Designing a minibinder against a DUF7673 family protein

The site on this DUF7673 family protein from Roseateles sp. mixes aromatic rings and small aliphatic groups with acidic side chains and stretches of loop backbone. A binder must cover the nonpolar surface while leaving the polar groups with partners, whether its own atoms or water. Here a 75-residue helical minibinder is varied one substitution at a time, and each candidate is compared with the best design so far. All complexes are computer models, and the binding outcomes are predictions drawn from them, not measurements.

Target sequence: MSKKPSAACVLQPHEPMLVQQAEWACRAKDATALAGPAYERLLSLVETGRDSGQLGGVAAFVAATVGLHHFDIYDLRALDVEHSDDVLVCLDAIRWGKCHIADLVPDGFARAYQAAVDWGYAAAV

Starting binder: NAAGGLSSEERDELYALIRQFLAEAAELKERDPGLAPVIKRYAPKAVKAKSAEELRRVAREHERDLREERRRQGQ

The predicted pose of the binder on its target:
């Protein structure tokens, strides 16, 4: 008897609140999974990139993710689309808060700190 | 017990403590440049600390070496 009486299914086949909670949990998981690669690309960009107007904005974002500097959200308009897309992916994960974004890449805090120092957003020791 | 893993709150606090260590080290280096070699030895260890206990150990060894360096300089 693999089929339960239709009455059990009909009584609570679908709860809007439970569906919404499941959807948000899925979004949070997916956003977190995408953010590691996005953060890695942004870190790599500022670690290897030549001095350019937009890289200062990316470095400010990286410094802000670890609490070392502020990031002006309107700097997103000065970034190439591929970089601003990666910032948005990181922000999506950050708002869900499943884990610290610096934990999504190897040595993320150390790399973000060094980037902040290299770009003048934090004091060197 | 915390050796098994850190909660989101514990990770946030660890990074705050690391930031504080680095800020204080930078101020000390500015105030007393002769201590820079000791500070430069310990800053990489602090930045890579995986727990508050590890960071506290780094900080204790740093303080010990700072005291020794001050003694060597006659302070």
């Amino acid at each position: 008897m693999s089929k339960k009486p239709s009455a059990a299914c009909v009584l609570q086949p679908h709860e809007p609140m439970l569906v919404q909670q499941a959807e948000w949990a899925c979004r949070a998981k997916d956003a977190t999974a995408l953010a590691g690669p996005a953060y890695e690309r942004l870190l790599s960009l500022v670690e290897t990139g030549r001095d350019s107007g937009q890289l200062g904005g990316v470095a400010a974002f990286v410094a802000a993710t670890v609490g070392l500097h502020h990031f002006d959200i309107y700097d997103l308009r000065a970034l190439d689309v591929e970089h601003s897309d990666d910032v948005l992916v990181c922000l999506d994960a950050i708002r869900w808060g499943k884990c610290h974004i610096a934990d999504l890449v190897p040595d993320g805090f150390a790399r973000a700190y060094q980037a902040a120092v290299d770009w003048g957003y934090a004091a060197a020791v | 017990n915390a050796a098994g893993g850190l909660s989101s709150e514990e990770r946030d606090e660890l990074y705050a403590l690391i930031r504080q260590f680095l800020a204080e080290a930078a101020e000390l280096k500015e105030r007393d440049p002769g201590l820079a070699p000791v500070i430069k030895r310990y800053a990489p260890k602090a930045v890579k600390a995986k727990s508050a206990e590890e960071l506290r150990r780094v900080a204790r060894e740093h303080e010990r070496d700072l005291r020794e360096e001050r003694r060597r300089q006659g302070q």

The first candidate is R19F, and its predicted hold on the target is far looser than the starting design's. Binder R19, on helix 1, hydrogen bonds to the backbone of target V66 and lies against G67, L68 and F109. With phenylalanine, the model finds no reliable placement for the binder. A rigid ring may fit poorly where a flexible chain lay, though no new contacts can be examined. R19 stays.

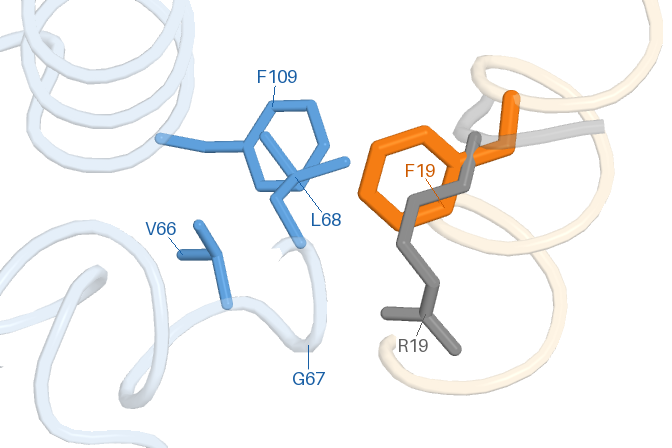
Close-up of R19F by target V66, G67, L68 and F109, with the old side chain gray, the new one orange and target residues blue. These views use one predicted model apiece and draw its polar contacts as dashes; some don't hold up in repeat predictions, and the text doesn't count them.

A2P is likely neutral for binding relative to the starting design. Position 2 lies in the binder's N-terminal loop, and neither alanine nor proline keeps steady contact with the target. The substitution is not retained.

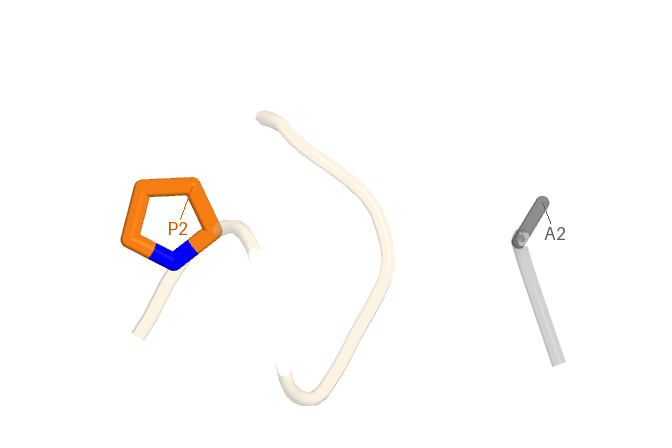
Close-up of A2P, with the old binder overlaid on the new pose and no target residue near enough to draw.

For R19L, the predicted outcome is a wash. Leucine gives up the hydrogen bond to target V66 and the contact with G67 but still meets L68 and F109, while binder L22 now reaches target V125. The hydrogen bond thus appears dispensable when an aliphatic side chain covers the nonpolar neighbors. The starting design remains the reference.

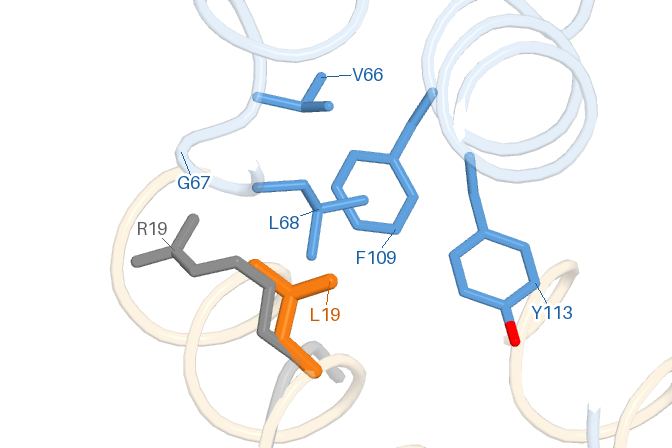
Close-up of R19L with target V66, G67, L68, F109 and Y113.

Substituting L22F is predicted to loosen the binder's hold greatly. Binder L22, on helix 1, rests against target Y113. Phenylalanine keeps that contact and adds V125, while target F109 gains a contact with binder V47 and loses one with R19. The ring may disturb how the helices sit, but these contacts do not clearly explain so large a loss. Leucine is kept.

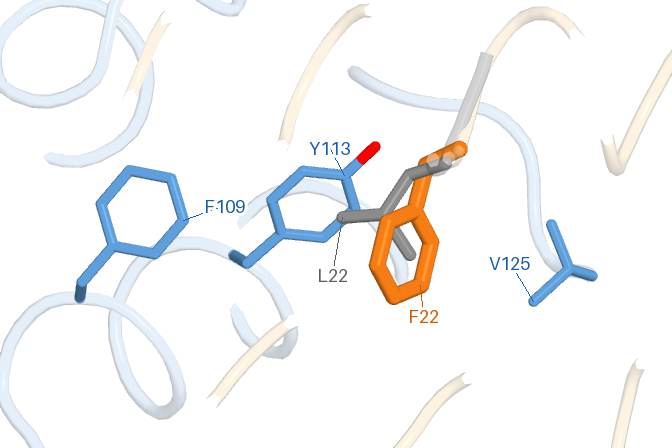
Close-up of L22F with target F109, Y113 and V125.

The A26V candidate's affinity is estimated to be higher than the starting design's. Binder A26, on helix 1, only grazes A123, A124 and V125 at the end of the target chain. Valine settles against A123 and V125, binder K29 gains a hydrogen bond to the backbone of A124, and binder K40 meets V125. The added methyl groups probably fill a nonpolar gap. A26V becomes the best design so far.

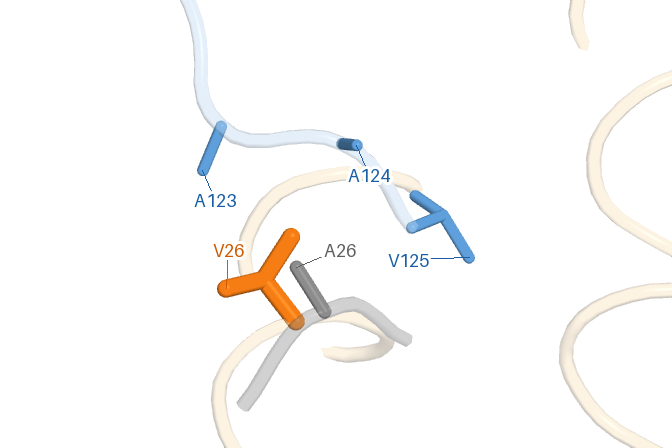
Close-up of A26V with target A123, A124 and V125.

A2P, now tried alongside V26, gives a modeled hold neither firmer nor looser than that of the best design so far. Again neither residue engages the target steadily, so stiffening this loop seems to offer nothing. A2 remains.

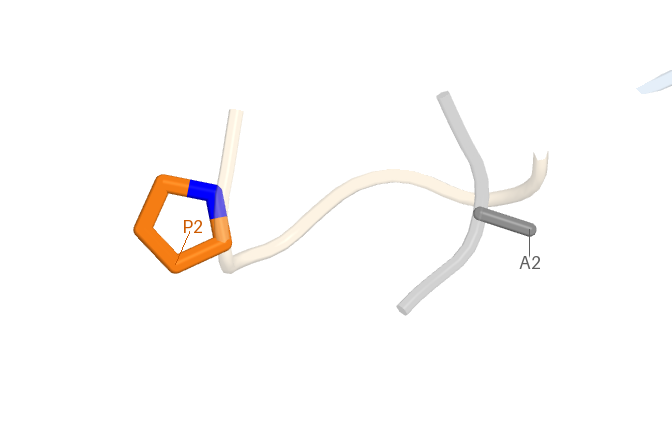
Close-up of A2P, with the preceding binder overlaid on the new pose and no target residue within drawing range.

N1Y is also expected to be neutral for binding. Tyrosine offers a broad surface for burial, but at the tip of the binder's loop it finds no lasting partner, just as asparagine finds none. It is not carried forward.

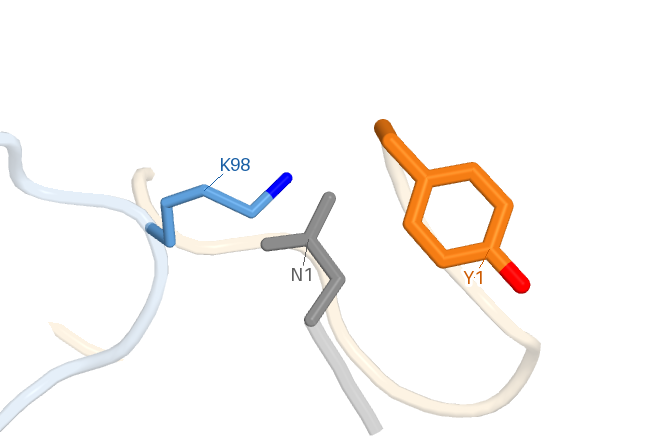
Close-up of N1Y near target K98, with the old binder overlaid on the new pose.

With S8L, the predicted outcome is a gain over the best design so far. Binder S8, early in helix 1, makes only glancing contact with the target loop at G97, K98 and C99. Leucine lies against G97, C99 and H100, presumably burying surface that the short, polar serine leaves open. The best design so far is now S8L/A26V.

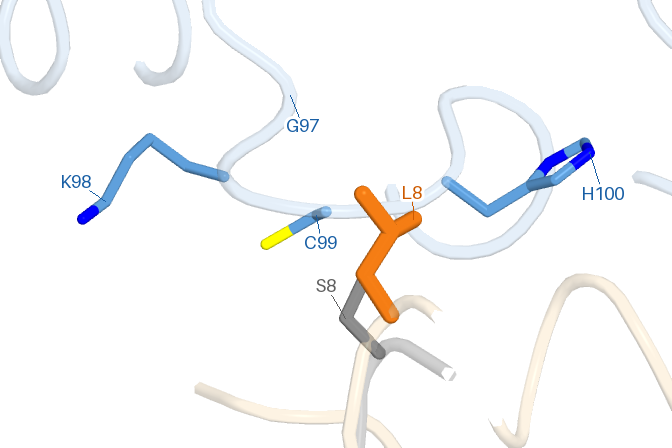
Close-up of S8L with target G97, K98, C99 and H100.

Introducing A3L leaves the computed hold about as tight as before. Alanine in the binder's N-terminal loop touches target D103, whereas leucine has no consistent contact. The alanine contact seems to contribute little, and the substitution is dropped.

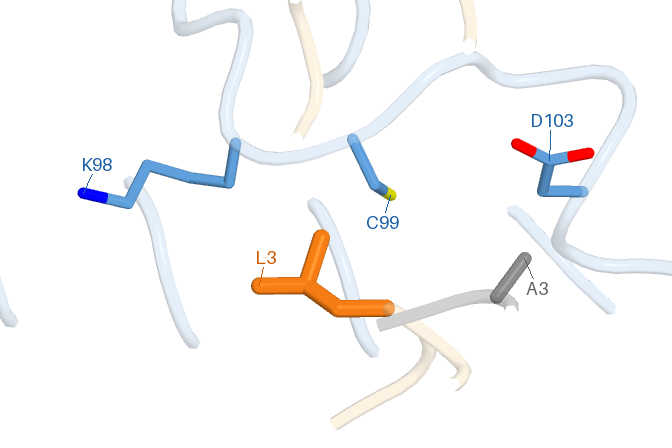
Close-up of A3L with target K98, C99 and D103.

The K40L candidate's estimated affinity is close to that of the best design so far. On binder helix 2, lysine and leucine both lie against target V125. Binder L22 gains a contact with V125, while K29 loses its hydrogen bond to the A124 backbone. These shifts may cancel or may simply be minor. K40 stays.

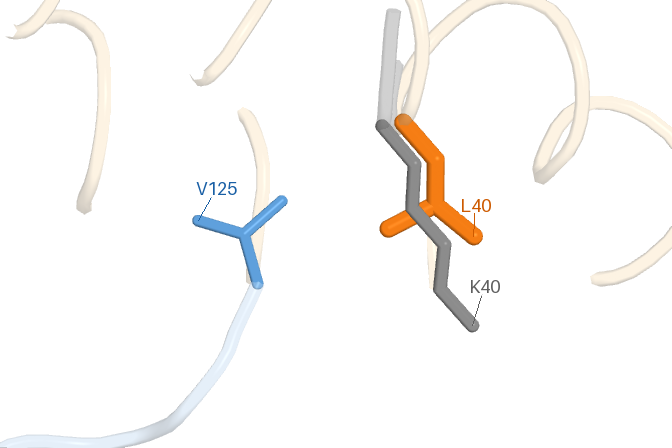
Close-up of K40L with target V125.

R19W is predicted to hold the target far more loosely than the best design so far. In that design, binder R19 bonds to the backbone of target V66 and touches G67 and L68. Tryptophan, like phenylalanine, leaves the binder without a trustworthy docked position. Since leucine is tolerated, aromatic bulk is a likelier cause than the missing charge. The substitution is discarded.

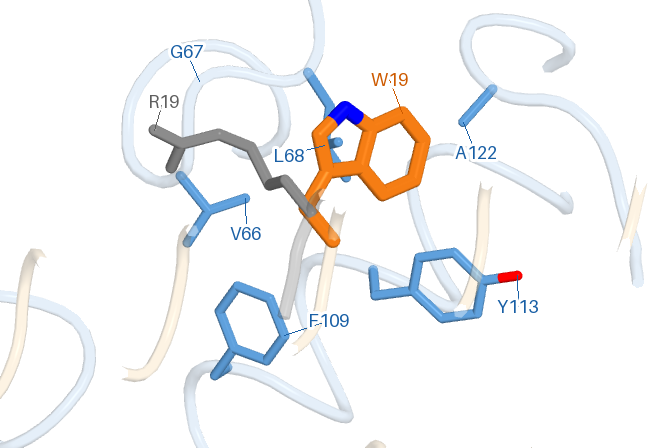
Close-up of R19W with target V66, G67, L68, F109, Y113 and A122.

A3K is likely to neither help nor harm binding. Lysine could in principle pair with target D103, which binder A3 touches, but it forms no stable contact. A mobile loop may be a poor support for a salt bridge. A3 is kept.

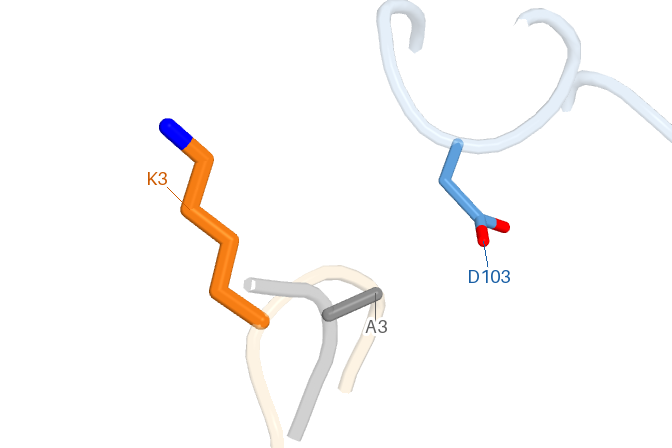
Close-up of A3K with target D103.

For R19E, the predicted outcome is a large loss. Glutamate retains the contact with target G67 but loses L68 and the hydrogen bond to V66, and a new contact between binder L8 and target K98 does not compensate. Leucine also lacks that bond, so the trouble is more plausibly a negative charge beside backbone carbonyls, together with poorer nonpolar coverage. Arginine remains.

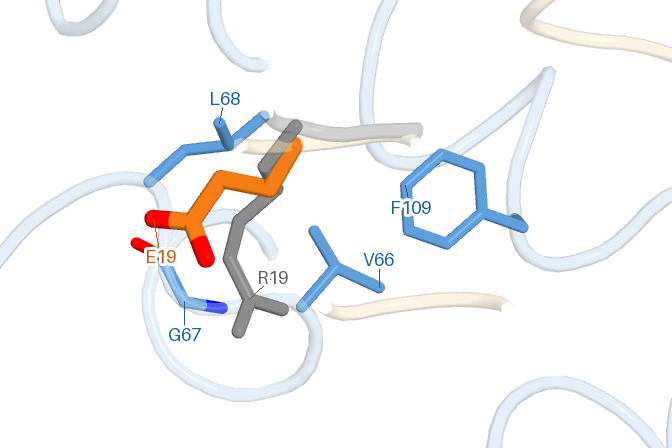
Close-up of R19E with target V66, G67, L68 and F109.

Making Y15V is expected to weaken the binder's hold sharply. Binder Y15, on helix 1, spans target H100, A102, D103 and F109 and hydrogen bonds to D103. Valine reaches only F109. Nearby, binder R19 moves its backbone hydrogen bond from V66 to G67, while R11 meets H100 and L22 meets V125. Evidently these adjustments cannot replace tyrosine, although ring and hydroxyl are removed together and their shares are unknown. Y15 stays.

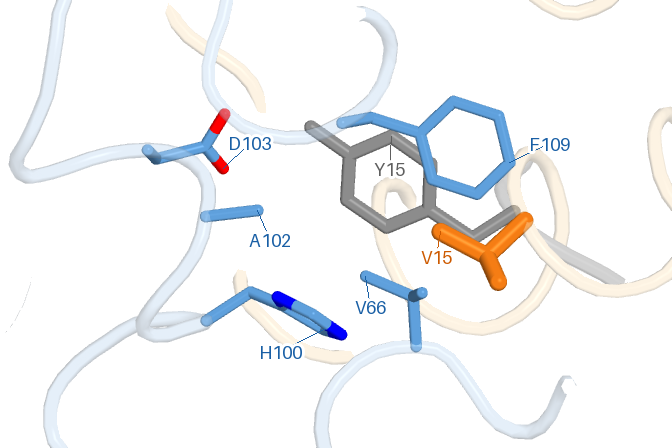
Close-up of Y15V with target V66, H100, A102, D103 and F109.

The R11S candidate's affinity is estimated to exceed that of the best design so far. Binder R11, a turn before Y15, lies against target D103 and forms a salt bridge with it. Serine hydrogen bonds to D103 instead and also touches H100. A short side chain may satisfy the carboxylate with less crowding and less loss of flexibility than arginine. The best design so far becomes S8L/R11S/A26V.

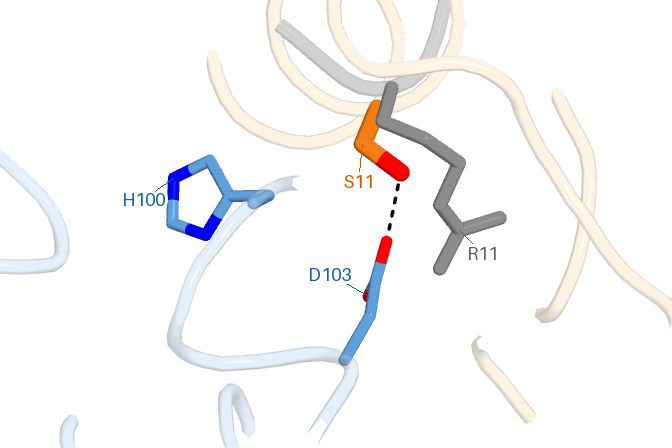
Close-up of R11S with target H100 and D103.

K40D has a predicted hold essentially equal to that of the best design so far. Aspartate only brushes target V125, against which lysine rests, and binder L22 picks up a contact there. Tolerance of a charge reversal suggests that this position is largely exposed to water. The substitution is not adopted.

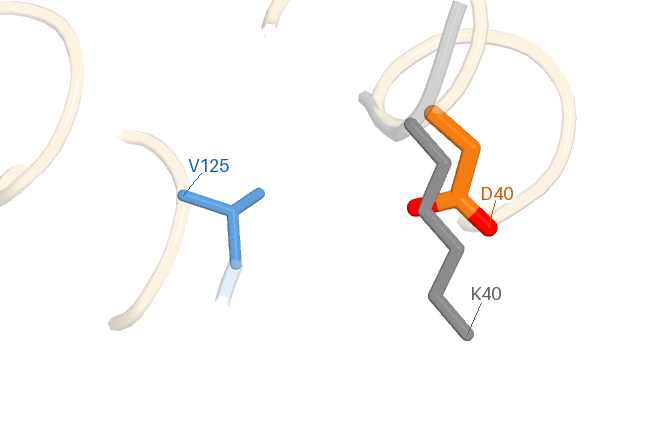
Close-up of K40D with target V125.

V47T is likely neutral for binding. On binder helix 2, threonine keeps valine's contacts with target A110 and Y113, and binder R19 regains contact with F109. The two side chains share a branched shape, which may matter more here than exchanging a methyl for a hydroxyl. V47 is retained.

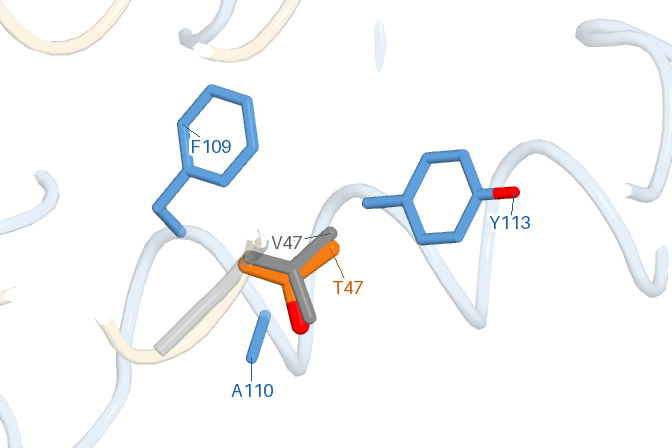
Close-up of V47T with target F109, A110 and Y113.

For K40V, the computed outcome is no appreciable change. Valine has only marginal contact with target V125, less than lysine has. Together with leucine and aspartate, it suggests that binder position 40 adds little to the interface. K40 stays.

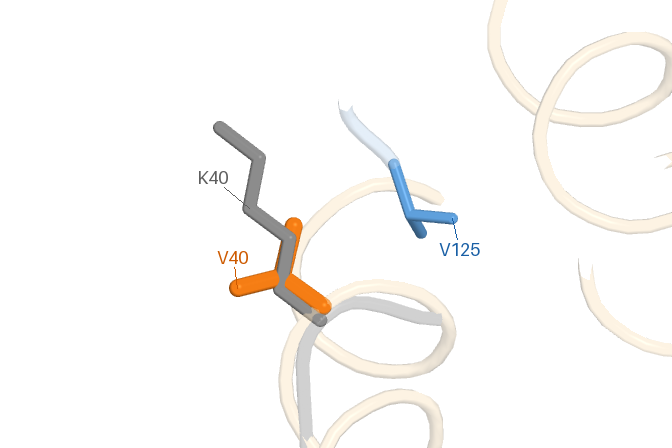
Close-up of K40V with target V125.

The best design overall is S8L/R11S/A26V, predicted to bind far better than the starting design, and its interface is modeled with confidence.

Final binder: NAAGGLSLEESDELYALIRQFLAEAVELKERDPGLAPVIKRYAPKAVKAKSAEELRRVAREHERDLREERRRQGQ

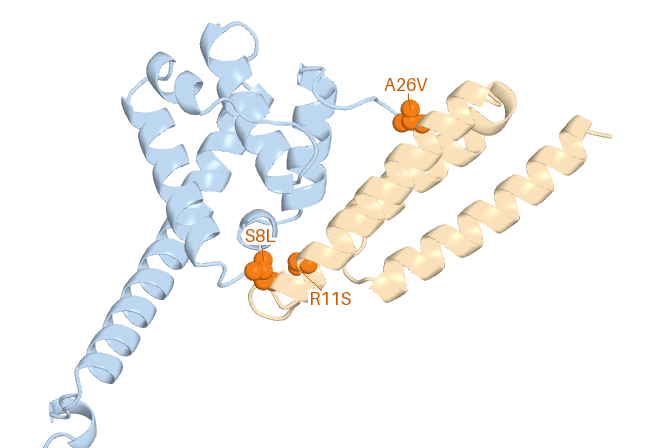
The whole final complex, with the target pale blue, the binder pale orange and side chains that differ from the start as orange spheres.

The predictions favor a binder whose first helix carries most of the interface with closely fitted side chains. They favor leucine at position 8 against target G97, C99 and H100, a small hydrogen-bonding residue at 11 beside D103, and tyrosine at 15 bridging D103 and F109. Position 19 suits arginine or leucine beside target L68, position 22 suits leucine against Y113, and position 26 suits valine against A123 and V125. On helix 2, valine or threonine serves at 47. Binder I18, A25, K29 and A43, and the salt bridges from K48 and K50 to target D107, complete the modeled interface but are untested by substitution.

The same predictions argue against aromatic rings at binder positions 19 and 22, glutamate at 19, and shrinking Y15 to valine, and they show no reward for the substitutions tried at 1, 2, 3 and 40. What they favor is modest nonpolar bulk where a small helical residue falls just short of the target, and a compact polar partner for target D103.